The starting design was a 73-residue minibinder against a helix-turn-helix transcriptional regulator.

Starting design: SDDKKRKKEIKKEIKKNKKRIKESRKLEKELEKALKEAKGDPRRARALRFMLRNTRSATRKGLAKLTILEALL

Target: MTEGPARNGNLLGSFIRAQRQMANLSLRELSALTEISNPYLSQIERGLSEPSARVLKSIAQALNLSAEALFAQAGLMPESPPRDDNSTETAIRTDSRLSESQKLALLAVYRSYVAAGDHRDNDGRAEP

Structure prediction before any mutation:
């Protein structure tokens, strides 16, 4: 069944490799499309390195995978959903100096300003 | 001749494509096994189902490409 210790059971890496190969892309071509180094991509495919949410999103976009690839990674990564490549929101979400209620308040305000006229109802805050 | 070169390149693509289909089907089996083992873990099972669906789609695309390549010989 398995080939022994050469495979460590990292299904995400094998999945990425299979999708890349079926898209007829070399590691060099995927490296160029994602601006991720070839050695790092190789490590990810071999399960030797776990990609961050931002890196995984870049790979998924280059491979024409849906946002559901990000859900698969989110299911393997605790805590913050890696859905958004908005670095400001990520910085707020991951800041250990902030309580969860403080994070929610900052995200609500930030999203309101960025949305500019988008009247989103957020976390018990009043409607616009 | 150019026709000989063209057919030689198509045969190389067929061989490469067949290898990729085989590896994709192997991954499908591994994902199916992992999904059975994830019965008590709904979050992991969802991730595995997503990967399995996309791997099956890739296999189907590979099979369709194989049909086209064989028709070009």
């Amino acid at each position: 069944m398995t080939e022994g210790p050469a495979r460590n059971g990292n299904l995400l890496g094998s999945f990425i490799r299979a999708q890349r190969q079926m898209a007829n892309l070399s590691l060099r071509e995927l490296s160029a499309l994602t601006e991720i180094s070839n050695p790092y991509l190789s490590q990810i495919e071999r399960g030797l390195s776990e990609p961050s949410a931002r890196v995984l999103k870049s790979i998924a976009q280059a491979l024409n995978l849906s946002a559901e690839a990000l859900f698969a990674q989110a299911g393997l990564m605790p805590e913050s959903p890696p859905r958004d490549d908005n670095s400001t929101e990520t910085a707020i979400r991951t800041d250990s100096r902030l309580s969860e209620s403080q994070k929610l308040a900052l995200l609500a305000v930030y999203r309101s300003y960025v949305a500019a006229g988008d009247h989103r109802d957020n976390d018990g805050r009043a409607e616009p | 001749s150019d026709d000989k070169k063209r057919k030689k390149e198509i045969k190389k693509e067929i061989k490469k494509n067949k290898k990729r289909i085989k590896e994709s089907r192997k991954l499908e089996k591994e994902l199916e096994k992992a999904l059975k083992e994830a019965k008590g873990d709904p979050r992991r099972a969802r991730a595995l189902r997503f990967m399995l669906r996309n791997t099956r789609s890739a296999t189907r695309k590979g099979l369709a490409k194989l049909t086209i390549l064989e028709a070009l010989l």

All structures and binding outcomes described here were computed, not measured.

Two binder helices lay against the target. From helix 1, Arg20 hydrogen-bonded to target Gln21 and Asn24, Leu27 rested on target Ser14 and Phe15, and Leu31 met target Leu11. From helix 2, Phe50, Met51 and Asn54 gathered around target Phe15, while Arg43 touched target Gly75 and Ala58 sat against target Met22.

## Candidate 1

When p.Arg20Ser, p.Arg43Ser and p.Phe50Glu were introduced into the starting design, predicted binding declined. Ser20 lost the arginine's hydrogen bonds, and Ser43 made no lasting contact. Phe50 had touched target Phe15, Glu68, Ala69 and Ala72, but the glutamate kept only Ala69. A carboxylate probably suited this largely nonpolar patch poorly, although any of the mutations could have contributed. The starting design remained the current lead.

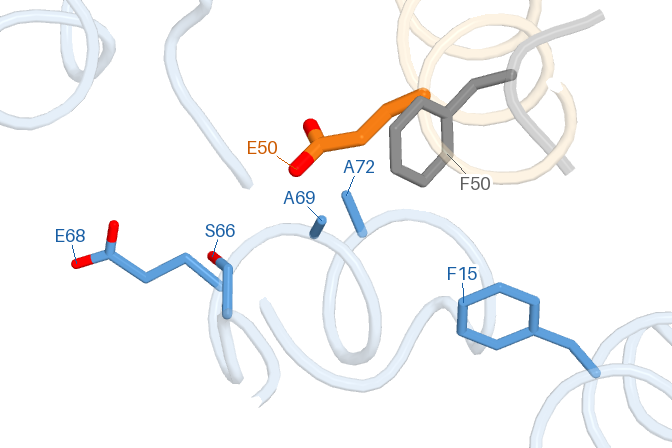
Binder p.Phe50Glu near target Phe15, Glu68, Ala69 and Ala72, with the old side chain gray, the new one orange and target residues blue. Here and below, any dashes link polar atoms that lie close in one sampled model; some don't hold up in repeat predictions, and the text doesn't count them.

## Candidate 2

Bottom line on p.Arg44Lys, p.Phe50Tyr and p.Asn54Gln, all in helix 2: greatly improved predicted binding. Tyr50 kept a ring against target Ala69 and added a hydrogen bond to the backbone of target Ser66. Gln54 stayed on target Phe15 but lost a backbone hydrogen bond to target Gln19, and Lys44 only grazed the surface.

The unmutated Arg43 now formed a salt bridge with target Glu68, lay against target Ala72 and Pro78, and hydrogen-bonded to the backbone of target Leu76. These new polar anchors plausibly explained the gain, though no single mutation could be credited. This candidate became the current lead.

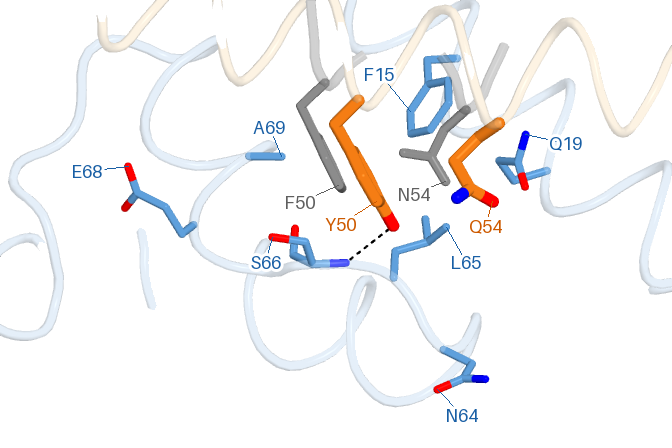
Binder p.Phe50Tyr and p.Asn54Gln near target Phe15, Gln19, Ser66 and Ala69.

## Candidate 3

For p.Arg43Ala with p.Tyr50Trp, the computed consequence was much weaker binding. Ala43 lost everything the arginine had held. Trp50 spread onto target Phe15 and Leu65 but lacked tyrosine's hydrogen bond to target Ser66. Broader packing apparently could not make up for the missing polar contacts.

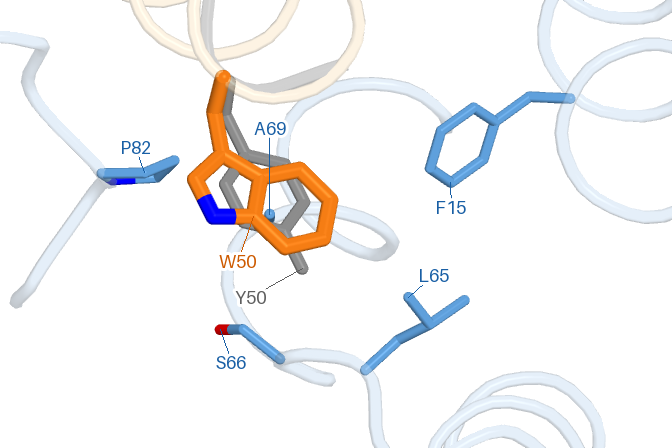
Binder p.Tyr50Trp near target Phe15, Leu65, Ser66 and Ala69, with the old binder laid onto the new pose.

## Candidate 4

Against the target, the form carrying p.Glu23Thr, p.Arg46Ile and p.Ala58Lys was predicted to perform far worse than the current lead. Glu23 had only brushed target Gln21, Arg46 had no stable partner, and Ala58 had rested on target Met22. The variant could not be placed reliably, so its contacts offered no explanation.

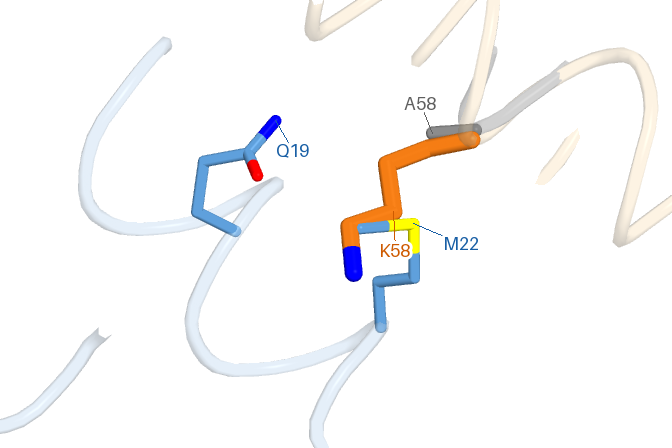
Binder p.Ala58Lys near target Gln19 and Met22, with the variant laid onto the earlier design's pose.

## Candidate 5

When p.Glu30Met and p.Tyr50Arg entered the current lead, modelled binding fell sharply. No trustworthy pose emerged. Glu30 had scarcely reached target Leu11, whereas Tyr50 had engaged target Ser66 and Ala69, making the exchange of its ring for a flexible, charged chain the likelier cause.

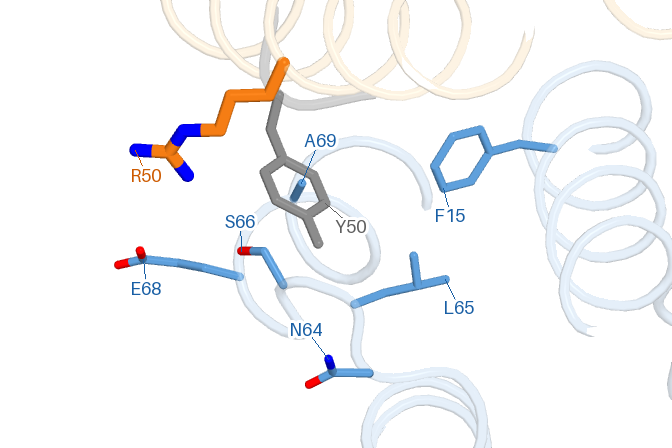
Binder p.Tyr50Arg near target Phe15, Ser66, Glu68 and Ala69.

## Candidate 6

Bottom line on p.Leu31Lys and p.Tyr50Gln: much poorer predicted binding. The pose was again uncertain. Glutamine can form hydrogen bonds but lacks tyrosine's reach and aromatic face. Leu31 had only skimmed target Leu11 in the current lead, though adding a charge there may also have hurt.

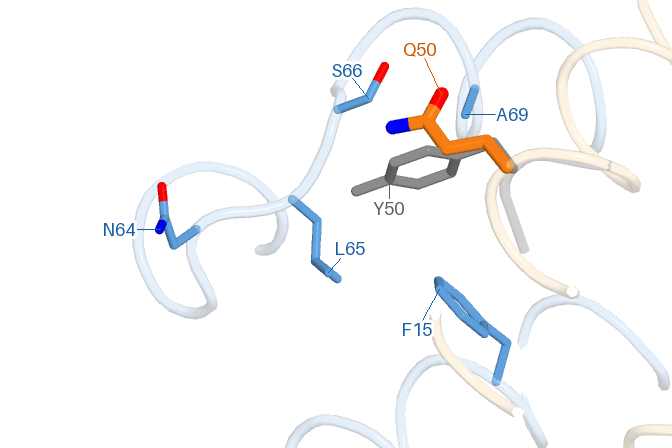
Binder p.Tyr50Gln near target Phe15, Ser66 and Ala69, with the variant laid onto the earlier design's pose.

## Candidate 7

The mutations here were p.Leu27Met and p.Arg43Lys, and computed binding worsened greatly. Met27 retained target Ser14 and Phe15 and added target Leu11, but Lys43 held nothing steadily. Positive charge alone seemed insufficient at binder position 43, perhaps because arginine's flat guanidinium group bridges several acceptors more readily than lysine's amine.

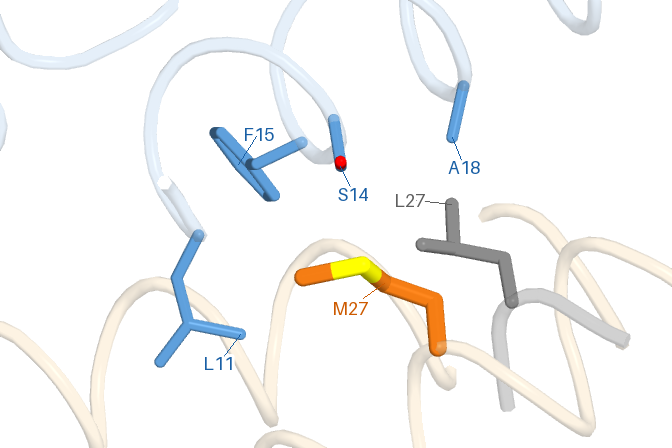
Binder p.Leu27Met near target Leu11, Ser14, Phe15 and Ala18.

## Candidate 8

The p.Arg43Lys and p.Ala58Tyr form was expected to bind far less well than the current lead. Tyr58 kept target Met22, reached target Ala18 and hydrogen-bonded to target Gln21. Lys43, however, merely grazed target Ala72. Losing the arginine's network again appeared to outweigh contacts gained elsewhere.

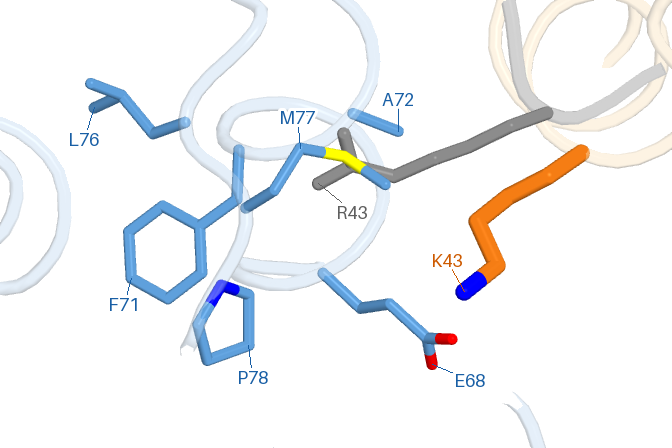
Binder p.Arg43Lys near target Glu68, Ala72, Leu76 and Pro78.

## Candidate 9

When p.Arg20Phe and p.Leu72Met were introduced, predicted binding improved. In helix 1, Phe20 gave up hydrogen bonds to target Gln21 and Asn24 and settled against target Ala18, Gln21 and Met22. Binder position 72 had no steady target contact before or after. The ring's fit on this fairly nonpolar surface was therefore the likelier cause, although it was not tested alone. Both mutations were carried forward in the current lead.

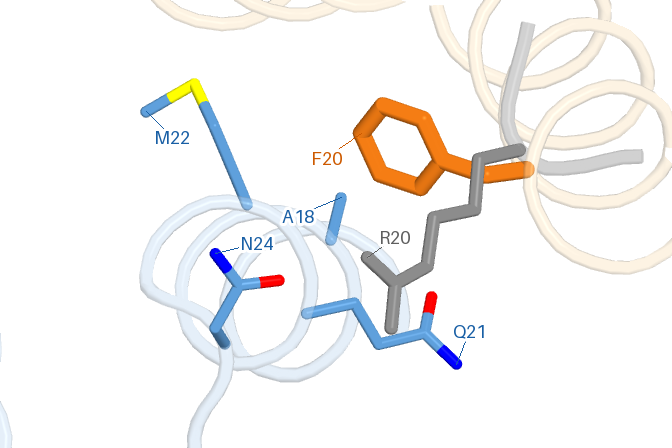
Binder p.Arg20Phe near target Ala18, Gln21, Met22 and Asn24.

## Candidate 10

Bottom line on p.Leu27Glu and p.Arg43Leu: far poorer computed binding. Without a dependable pose, the reasons could only be inferred. Leu43 had no means of reproducing arginine's salt bridge, and Glu27 put a charge where leucine had covered target Ser14 and Phe15.

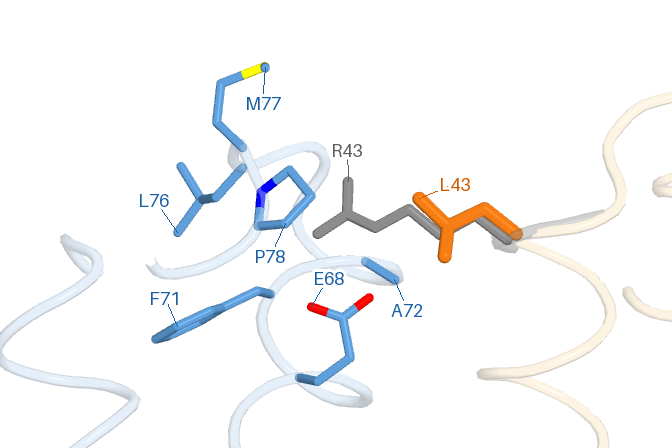
Binder p.Arg43Leu near target Glu68, Ala72, Leu76 and Pro78, with the variant laid onto the earlier design's pose.

## Candidate 11

For p.Glu30Gln and p.Lys33Trp in helix 1, the prediction was that binding roughly held. Gln30 brushed target Leu11 as the glutamate had. Trp33 removed a positive charge near target Arg7 but found no stable partner, suggesting that the repulsion had cost little. Neither mutation was kept.

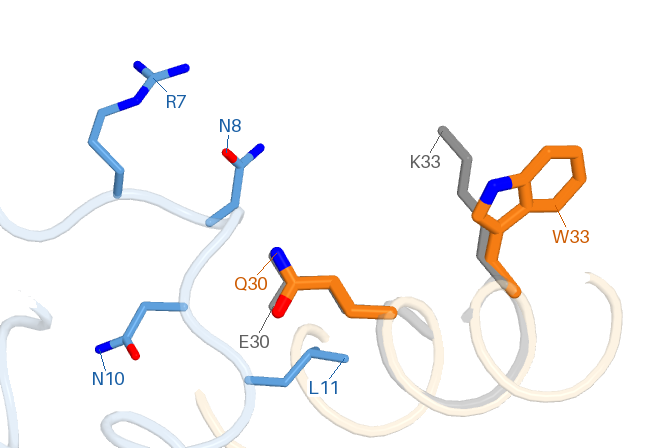
Binder p.Glu30Gln and p.Lys33Trp near target Arg7 and Leu11.

## Candidate 12

Against the target, the p.Lys7Arg, p.Lys65Arg and p.Ile68Thr form was predicted to perform about on a par with the current lead. Binder positions 7 and 68 had no lasting target contact in either form, and Arg65 lost only a faint touch on target Asn24. The current lead was retained.

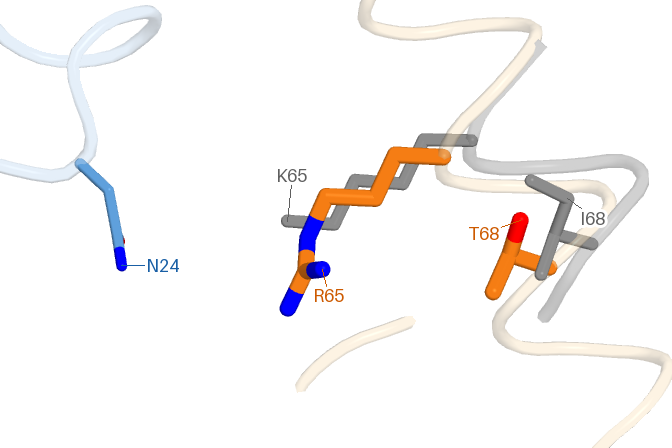
Binder p.Lys65Arg and p.Ile68Thr with target Asn24.

## Candidate 13

When p.Phe20Leu, p.Arg43Val and p.Leu48Ala were introduced, modelled binding dropped steeply. Leu20 no longer reached target Ala18, and Ala48 lost a marginal contact with target Gln73. Val43 kept only target Ala72. The loss of its polar links to target Glu68 and Leu76 probably mattered most, consistent with the other Arg43 replacements.

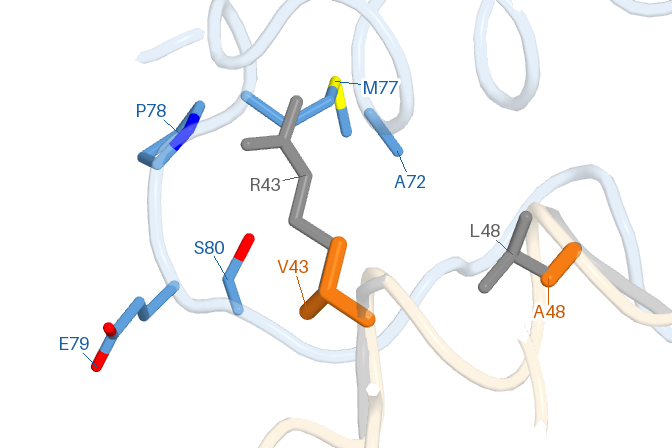
Binder p.Arg43Val and p.Leu48Ala with target Ala72, Met77 and Pro78, the old binder laid onto the new pose.

## Candidate 14

Bottom line on p.Leu48Lys and p.Ala58Ile: predicted binding essentially unaffected. Lys48 gained a hydrogen bond to target Gln73, and Ile58 extended from target Met22 to target Ala18 and Gln19. The contacts did not explain why these additions brought no benefit, and neither mutation was carried forward.

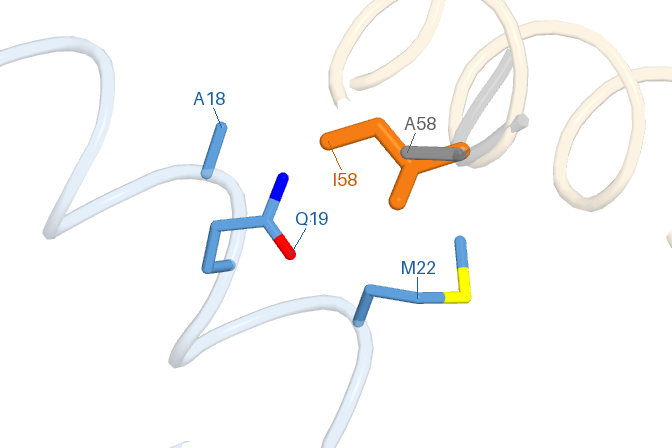
Binder p.Ala58Ile near target Ala18, Gln19 and Met22.

## Candidate 15

The mutations here were p.Glu30Asp, p.Ala47Gly and p.Lys65Arg, and computed binding worsened. Asp30 settled against target Leu11, Arg65 made no steady contact, and Gly47 loosened from target Ala69. Although unmutated, Arg43 lost its hold on target Glu68, Ala72 and Leu76. Glycine, lacking a methyl group and favoring helices poorly, may have unsettled the arginine one turn away.

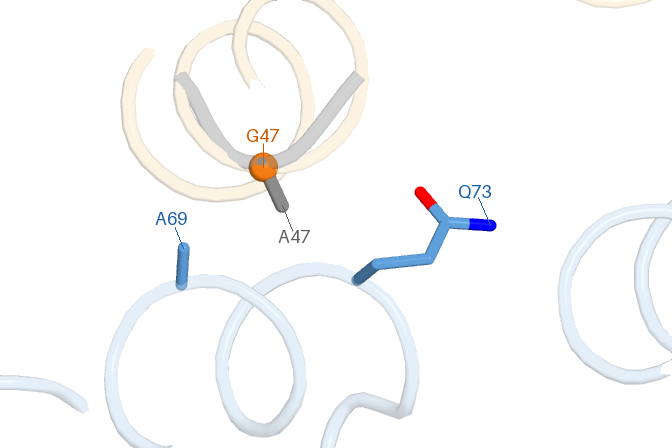
Binder p.Ala47Gly near target Ala69 and Gln73, with the old binder laid onto the new pose.

## Candidate 16

The p.Tyr50Phe and p.Gln54Asn form was predicted to perform far worse than the current lead. Both restored starting residues touched target Phe15, but the hydrogen bond to target Ser66 disappeared, as did the binder's Arg43 network. Since Lys44 remained, that network seemed to depend on Tyr50, Gln54 or both.

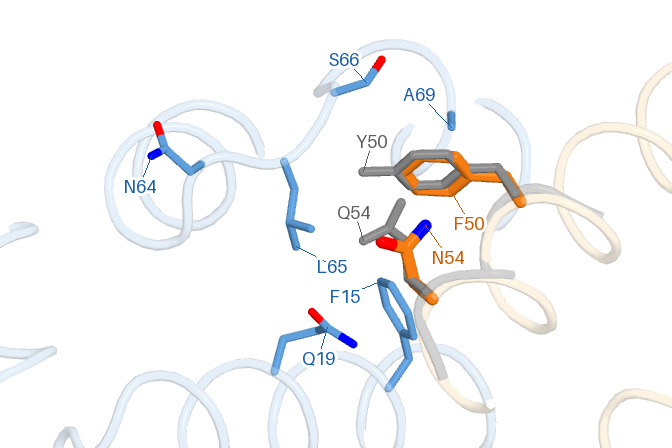
Binder p.Tyr50Phe and p.Gln54Asn near target Phe15, Gln19, Ser66 and Ala69.

## The final design

Candidate 9 was the best overall, with far better predicted binding than the start and a confidently modelled interface. It carried p.Arg20Phe, p.Arg44Lys, p.Phe50Tyr, p.Asn54Gln and p.Leu72Met.

Final design: SDDKKRKKEIKKEIKKNKKFIKESRKLEKELEKALKEAKGDPRKARALRYMLRQTRSATRKGLAKLTILEAML

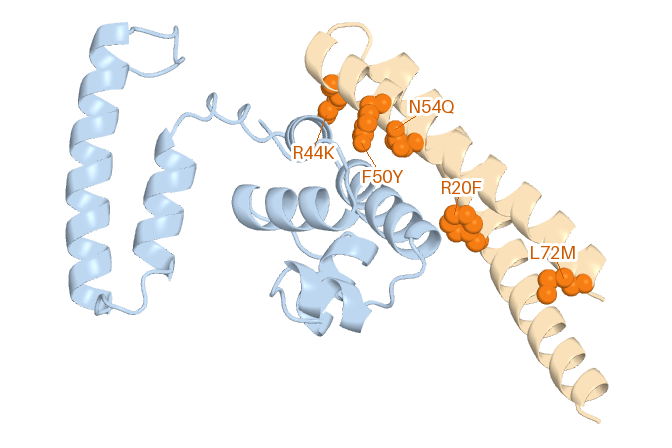
The whole final complex, with the target pale blue, the binder pale orange and side chains that differ from the start as orange spheres.

The predictions favored two anchors on binder helix 2: arginine at 43, bridging target Glu68 and the Leu76 backbone, and tyrosine at 50, hydrogen-bonding to the backbone of target Ser66. Alanine at 47 and glutamine at 54 accompanied this arrangement and may have supported it. The favored packing placed binder Leu27 and Met51 around target Phe15, and a phenylalanine at binder position 20 against target Ala18, Gln21 and Met22.

The predictions disfavored every candidate that replaced Arg43 or Tyr50, even with lysine or another aromatic residue, although other mutations always came along. More tentatively, they argued against glycine at binder position 47 and new charges at 27, 31 or 58. Peripheral changes and extra bulk at 58 offered no computed gain, and added packing never made up for a lost anchor.